The binder covers a mostly helical patch, flanked by loops, on a putative beta-lactamase-inhibitor-like PepSY-like domain-containing protein from Mesonia. The patch mixes aromatic, amide and charged side chains, and the binder is an antibody Fv.

Target sequence: MMRKWIILGILTLSAVLVGQAQENLDKLPTKALEIVKVNYAGHEIDKVNADPNSGEDSYQVKFKNGTKIDFNEKGEPTQISGEEKVPYDLIPEKMKFFLENRYQDDYVTDWKMDDDGHQIEMKSGAELVFDSDGNFLRNKDL

Starting design: VH: EVKLEESGGGLVQPGGSLKLSCAASGFTFSDYAMSWVRQTPDKRLELVAATWKSGGTTYYPDSVKGRFTISRDRAKNTLYLQMSSLKSEDTAMYYCTRGKEGSPMFLEYWGQGTLVTVSA VL: DIVMTQSQKFMSTSVGDRVTVTCKASQNIEDYLAWYQQKPGQSPKGLIYSATNRASGVPDRFIGSGSGTDFTLTISNVQSGDLAEYFCQQHFQAPVTFGAGTKLELK

The two are predicted to dock like this:
Amino acid sequence: MMRKWIILGILTLSAVLVGQAQENLDKLPTKALEIVKVNYAGHEIDKVNADPNSGEDSYQVKFKNGTKIDFNEKGEPTQISGEEKVPYDLIPEKMKFFLENRYQDDYVTDWKMDDDGHQIEMKSGAELVFDSDGNFLRNKDL
Amino acid sequence: EVKLEESGGGLVQPGGSLKLSCAASGFTFSDYAMSWVRQTPDKRLELVAATWKSGGTTYYPDSVKGRFTISRDRAKNTLYLQMSSLKSEDTAMYYCTRGKEGSPMFLEYWGQGTLVTVSA
Amino acid sequence: DIVMTQSQKFMSTSVGDRVTVTCKASQNIEDYLAWYQQKPGQSPKGLIYSATNRASGVPDRFIGSGSGTDFTLTISNVQSGDLAEYFCQQHFQAPVTFGAGTKLELK
């Protein structure tokens, strides 16, 4: 009798947590939800935070693999972080060109973007800066 | 010996479509960046599509973005260029190219080319 | 876009001469410059990569030099087979851009 309660209690807590994540997904702007559905299909969501008054960090999606995506109030990504490869369909074409041409066999794990440009960290530890048009500016560690 | 053989060029009306093919041999196809470069009648060269060995990354300049799609069939060692919404300024000789290992945008090998003519 | 300027469209030379083809980039491209050779009726082929390195099978009379914005291709002891059009190309950043070409002709 006591073990059944413990099992039911654990399942109930898990169901509540999944339900809250699903509910907060519906609060994402259309653009942010589309990015999650298209570029992160098959990734399990851990947590969704929605705070539309936060400006640049109005929404956050955290996946179970540790990846986090921050979105502004318009649903545009402002930061992606974690240990996994950032889907290159999200990356501006000029930046993809640079990375494939100079950083073969490496990949982006962290990406911060704003009106001034882009800052990325590669799996190798390289930190690269690009302007808002996606043109390479500098290696931050040099 | 590296060999690149293009095919699928021809005469097409504005707004039309063509699919170019490039049969590759003499190297491990999946290990190299591949590109399409066109040469217009005035001899100007333009890279119009590139794909890297990673397989998921492609590049297009603004002149063809949304109209051209590069792809490869690794089982057939064949590179493709799907062209749509063709314009008269797309008239050119189209070359299949293979990048150098370690310098993928140095276009080390070029095929013989296939002519695309876009005319009413 | 990075503009690649080859100021000489045509150059006249004789077999045995030394000729220098120039290429200027509109901004610093470091050494991300290539040279291509296109003989009459043929497709281009890779000649020089990383501004100074000869591609496989390219004779040592082809010498690439320069970095930053100013680049040259020098051909010593010109042969009749060197009569071709020469294009520079930058791949420092997208879009990839080529010079308009320099055609090397017999005097």

Residues are numbered sequentially along each chain, not by an antibody scheme. All structures and effects described here come from computation, not measurement. Each mutant is built on, and compared with, the best design so far, called the working design.

With heavy-chain Y59V, affinity for the target will probably decrease. The CDR-H2 tyrosine rests against target F97, whereas valine makes no steady contact and is probably too short to reach. Nearby, heavy-chain T57 loses its hydrogen bond to target E100.

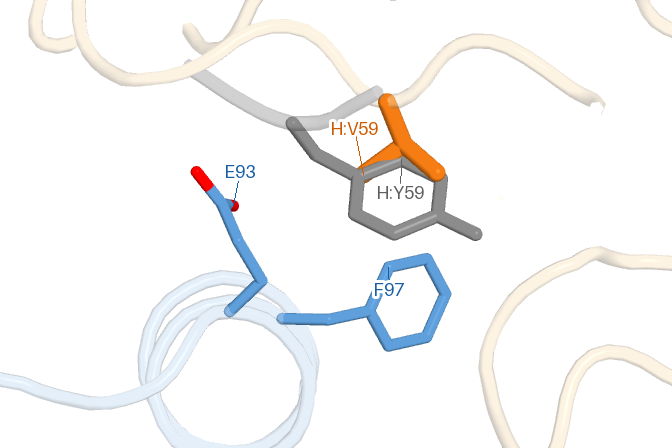
Heavy-chain Y59V near target E93 and F97, with the old side chain gray, the new one orange and target residues blue. Each close-up shows one of several predicted models, with close polar atoms joined by dashes; some don't hold up in repeat predictions, and the text doesn't count them.

When heavy-chain T58R+M105E and light-chain F92T are applied, binding should weaken greatly. The mutant has no reliable placement on the target. Heavy-chain M105 had lain against target F97 and N101, and light-chain F92 against target R102, while heavy-chain T58 was marginal. A charge beside F97 could be costly, but the changes cannot be separated.

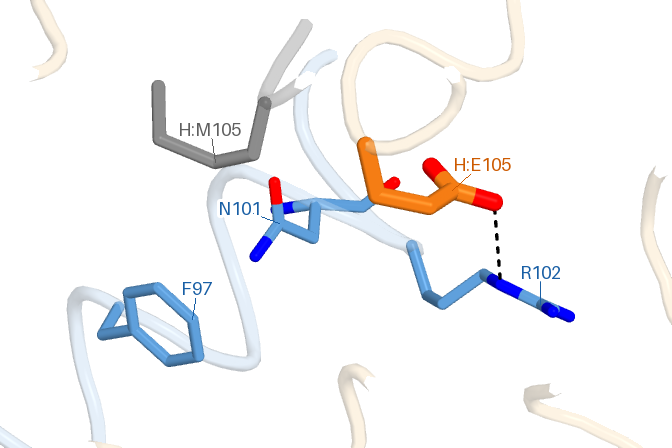
Heavy-chain M105E with target F97, N101 and R102.

The predicted effect of heavy-chain S54R is unfavorable. Serine hydrogen-bonds to target E100, and arginine, despite its complementary charge, finds no lasting partner. This CDR-H2 position seems to suit a short donor better than a long, flexible one.

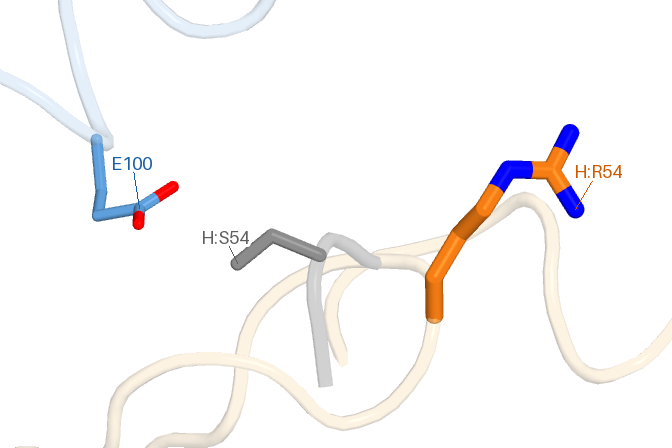
Heavy-chain S54R with target E100.

In the case of heavy-chain Y59M, affinity is expected to fall. Methionine still reaches target F97, although heavy-chain M105 loses contact with target N101. Taken with the valine result, this suggests that reach is not enough and that tyrosine's flat ring matters.

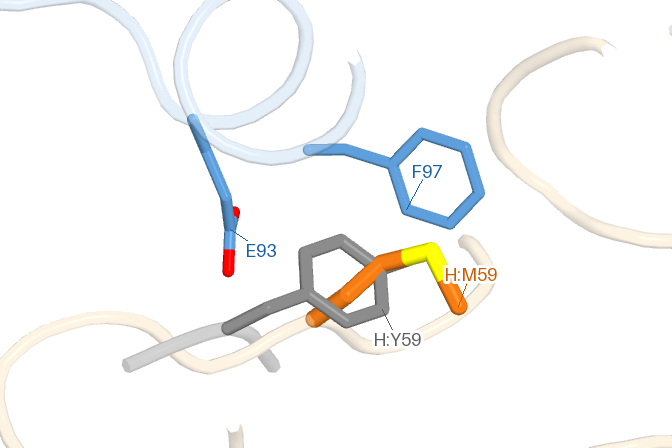
Heavy-chain Y59M with target E93 and F97.

When light-chain Q93D is introduced, the interaction should weaken. The CDR-L3 glutamine lies against target N135, while aspartate only grazes that residue and target K94 and F97. No salt bridge forms with K94, so the new charge may go uncompensated.

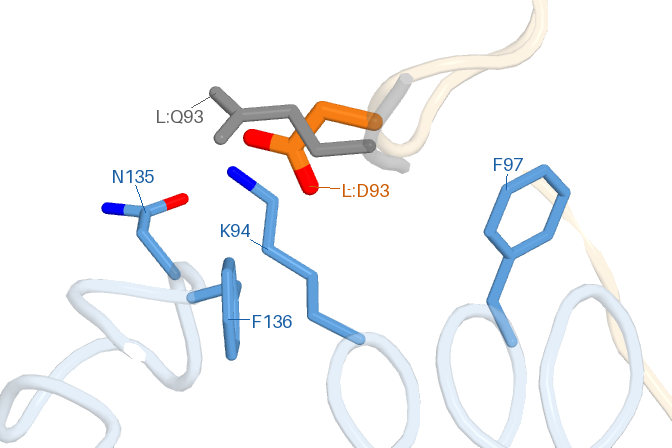
Light-chain Q93D among target K94, F97, N135 and F136.

Heavy-chain W52F is predicted to favor binding. Phenylalanine keeps tryptophan's contacts with target F97 and E100, and light-chain H91 gains a hydrogen bond to target N101. The smaller ring may let both chains settle more closely on the helix. This mutant becomes the working design.

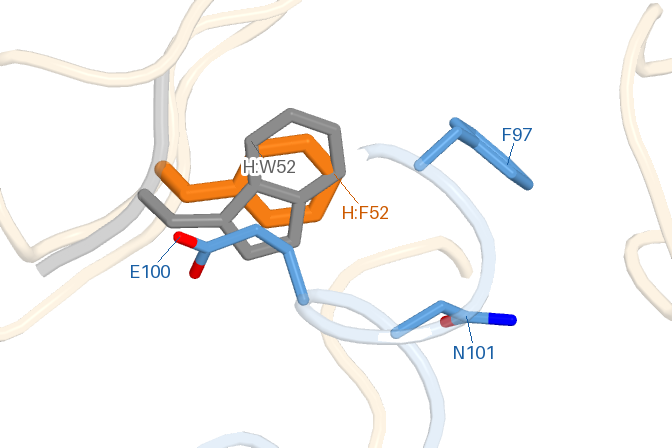
Heavy-chain W52F with target F97, E100 and N101.

With heavy-chain F52Y, affinity will probably drop sharply. Tyrosine still touches target E100 but leaves F97, and the bond from light-chain H91 to target N101 disappears. The only addition is a hydroxyl, which apparently cannot be accommodated with the ring against F97.

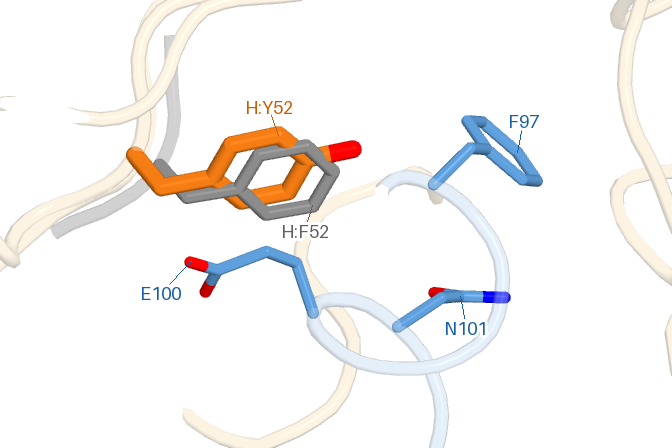
Heavy-chain F52Y with target F97, E100 and N101.

When heavy-chain G102R+P104R+M105L is applied, binding should become far weaker. No dependable arrangement of the complex emerges. In this stretch of CDR-H3, glycine had brushed target Q104, proline had lain on target N101, and methionine on target F97 and N101. Bulky arginines in place of glycine and proline could reshape the loop, though no single change can be blamed.

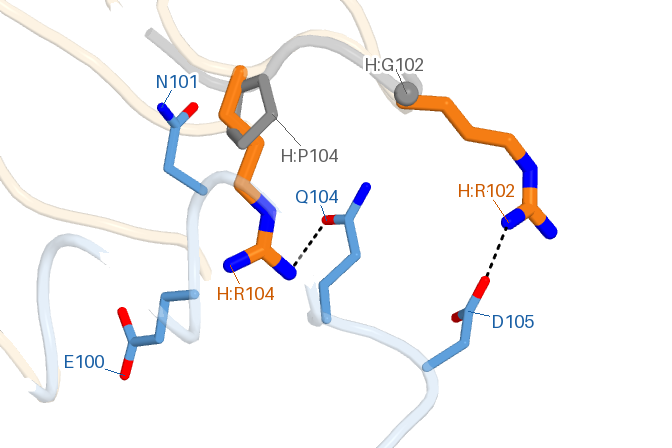
Heavy-chain P104R and G102R with target E100, N101, Q104 and D105.

The computed effect of heavy-chain T57M+T58K with light-chain A94D is unfavorable. Methionine spreads over target K96, F97 and E100 but cannot supply threonine's hydrogen bond to E100. The lysine finds no steady partner, and the aspartate keeps alanine's contacts with target K94 and F97, placing a charge beside a ring. Heavy-chain Y59 and Y60 also release target E93. Any of these could contribute.

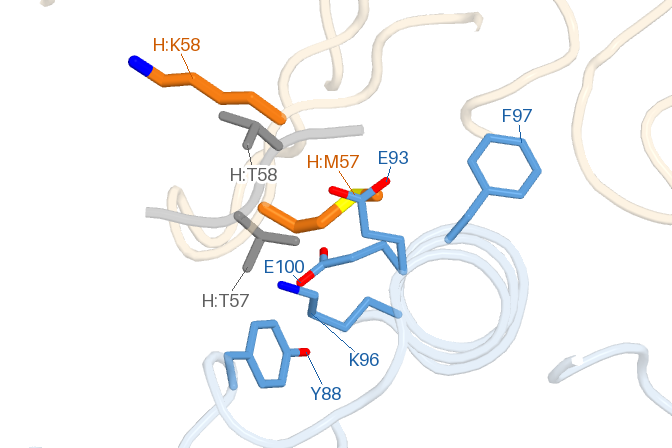
Heavy-chain T57M+T58K with target Y88, E93, K96, F97 and E100.

In the case of heavy-chain F52L, affinity is likely to decrease. Leucine retains contact with target F97 and E100, but its surroundings rearrange: heavy-chain A50 and T57 now touch target F97, and heavy-chain K53 loses its salt bridge to target D105. A branched side chain seems to support CDR-H2 less well than a flat ring.

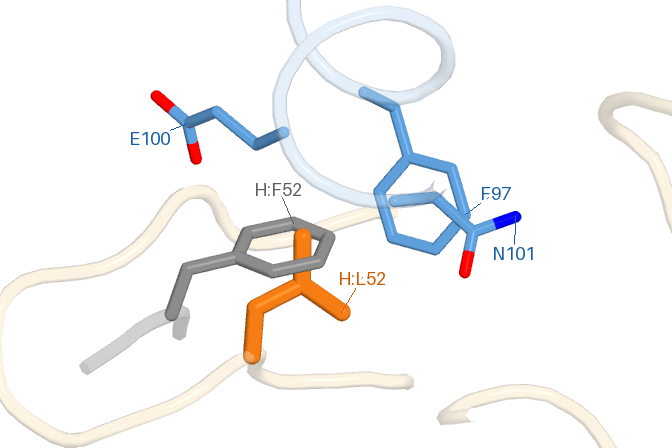
Heavy-chain F52L with target F97, E100 and N101.

When light-chain Y32R is made, binding should stay about the same. Like tyrosine, the CDR-L1 arginine lies against target R102, now bringing like charges together. Heavy-chain F52 gains contact with target N101, while light-chain H91 loses its bond there and light-chain F92 slips off target R102. The contacts do not explain why this is tolerated, and the working design is unchanged.

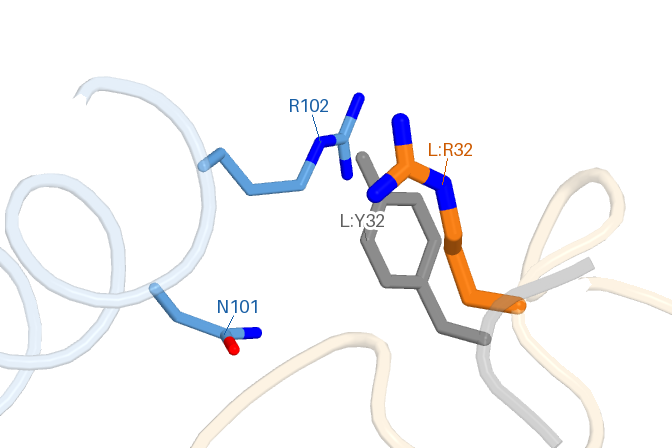
Light-chain Y32R with target N101 and R102.

Heavy-chain Y59R with light-chain E30D+V96I is predicted to be unfavorable. Arginine gives up tyrosine's contact with target F97 and only skims target E93. The shorter aspartate loses the salt bridge that light-chain E30 made with target R102, while isoleucine stays on target F97. Heavy-chain T57 also parts from target E100. The result agrees with the other replacements of heavy-chain Y59, without isolating that change.

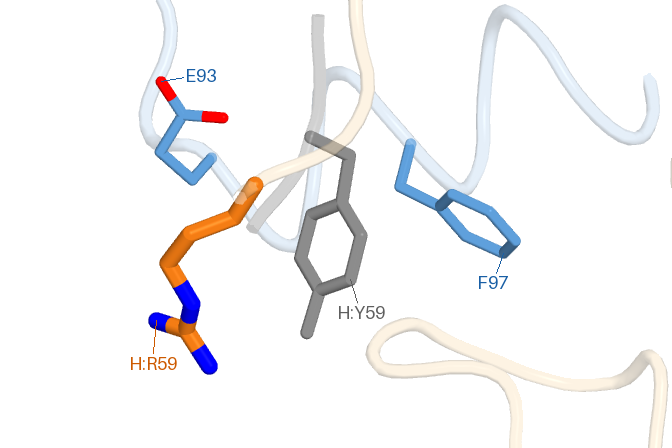
Heavy-chain Y59R with target E93 and F97.

With heavy-chain E101Q+G102D and light-chain Y32S, affinity will probably increase. Heavy-chain Q101 makes a backbone hydrogen bond to target Q104, where glutamate had no steady contact, and heavy-chain D102 remains peripheral. Serine hydrogen-bonds to target R102, which tyrosine had simply leaned on. Light-chain F92 gains target F98 and F136, although the bonds from heavy-chain Y60 to target E93 and light-chain H91 to target N101 lapse. The new polar pairings plausibly help, but credit belongs to the set, which is carried into the working design.

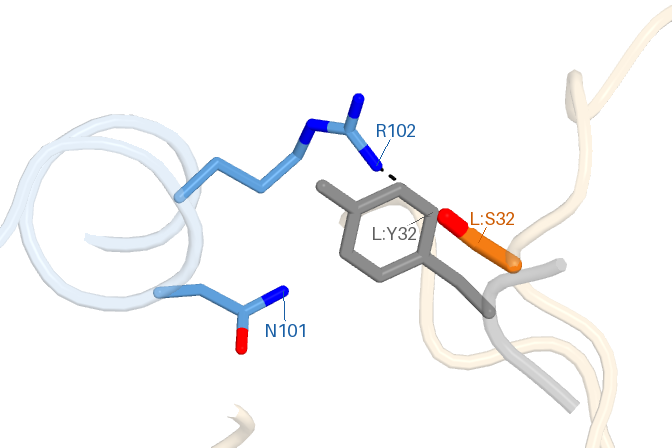
Light-chain Y32S with target N101 and R102.

When light-chain Q93N is applied, binding should strengthen. Asparagine preserves the hydrogen bond that glutamine now makes to the backbone of target F136, and also fits against target N135 and F136. Light-chain H91 regains its bond to target N101, while light-chain F92 leaves target F98 and R102. Aspartate is similar in size but fared worse in an earlier background, which points to the value of a neutral amide. This change joins the working design.

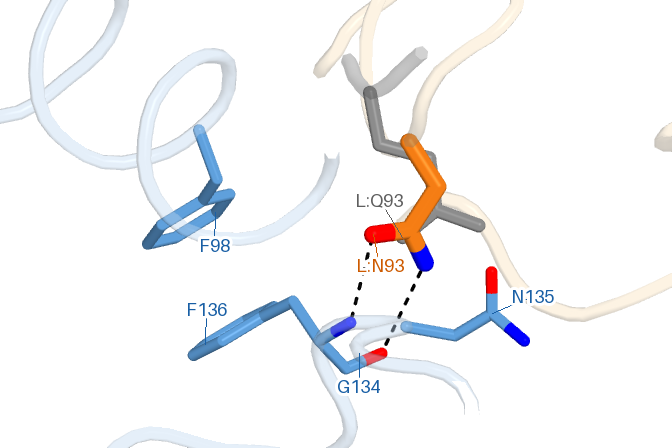
Light-chain Q93N with target F98, G134, N135 and F136.

On this background, the predicted effect of heavy-chain F52Y is strongly unfavorable. Tyrosine now hydrogen-bonds to target N101, but it again abandons target F97, and light-chain H91 loses its bonds to N101. The new bond apparently cannot repay the contacts it displaces.

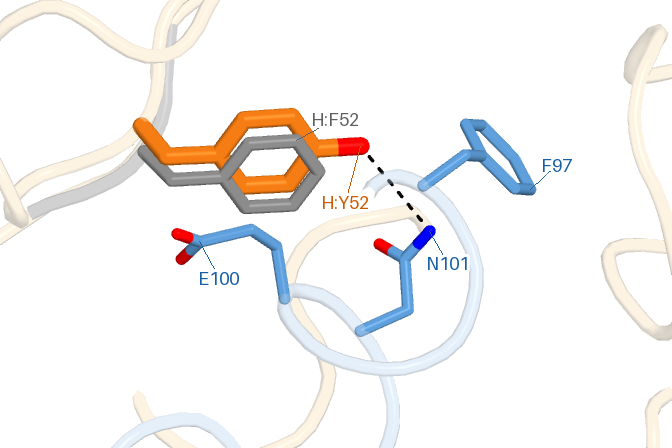
Heavy-chain F52Y with target F97, E100 and N101.

In the case of heavy-chain F52D+S54D with light-chain E30V, affinity will probably fall steeply. The binder can no longer be placed with confidence. The changes remove the ring on target F97, the hydroxyl bonded to target E100 and the acid paired with target R102. The new aspartates may also repel target E100, but the individual costs are unknown.

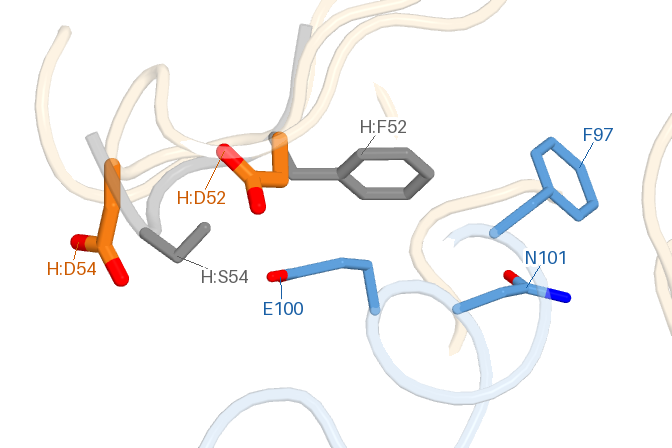
Heavy-chain F52D+S54D, overlaid on the working design's pose, with target F97, E100 and N101.

When light-chain F92E is introduced, binding should weaken. Glutamate forms a salt bridge with target R102 but gives up phenylalanine's contact with target F136. Since light-chain E30 and S32 already engage that arginine in the working design, another partner is probably worth less than the aromatic contact.

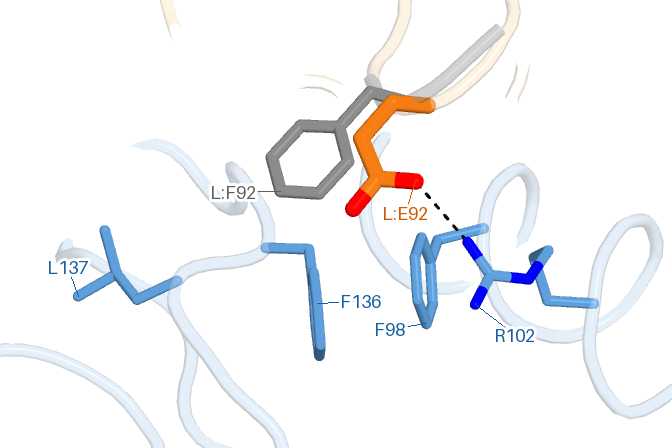
Light-chain F92E with target F98, R102, F136 and L137.

The best design overall carries heavy-chain W52F+E101Q+G102D and light-chain Y32S+Q93N. Its interface is modelled with confidence, and it is predicted to bind far better than the starting design.

Final design: VH: EVKLEESGGGLVQPGGSLKLSCAASGFTFSDYAMSWVRQTPDKRLELVAATFKSGGTTYYPDSVKGRFTISRDRAKNTLYLQMSSLKSEDTAMYYCTRGKQDSPMFLEYWGQGTLVTVSA VL: DIVMTQSQKFMSTSVGDRVTVTCKASQNIEDSLAWYQQKPGQSPKGLIYSATNRASGVPDRFIGSGSGTDFTLTISNVQSGDLAEYFCQQHFNAPVTFGAGTKLELK

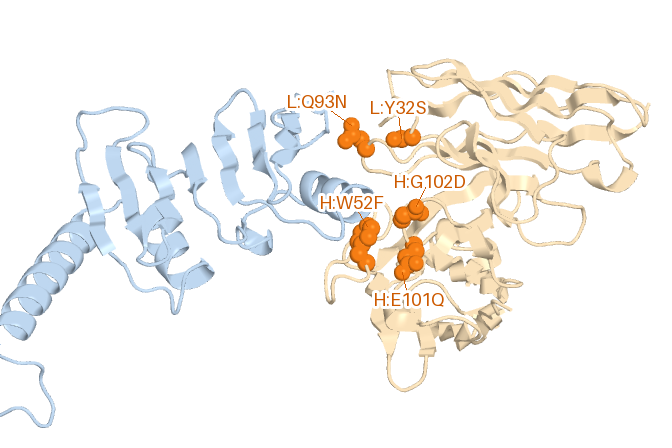
The whole final complex, with the target pale blue, the binder pale orange and side chains that differ from the start as orange spheres.

The predictions favor a binder that surrounds target F97 with largely nonpolar side chains: heavy-chain F52, Y59 and M105, and light-chain A94 and V96. Phenylalanine is preferred at heavy-chain 52 over tryptophan, leucine and especially tyrosine, while heavy-chain 59 does best with its tyrosine.

Around this core, the favored design pairs target E100 with the short hydroxyls of heavy-chain S54 and T57, and target D105 with heavy-chain K53. Target N101 and Q104 meet heavy-chain Q101, P104 and M105 and light-chain H91. Target R102 takes a full-length acid at light-chain 30 and a serine at light-chain 32, although the latter position tolerates variety. The target loop at N135 and F136 suits an aromatic ring at light-chain 92 and a short, neutral amide at light-chain 93. The predictions argue against adding charge beside target F97, replacing the short donors to target E100 with long side chains, and trading an aromatic contact for an extra hydrogen bond or salt bridge.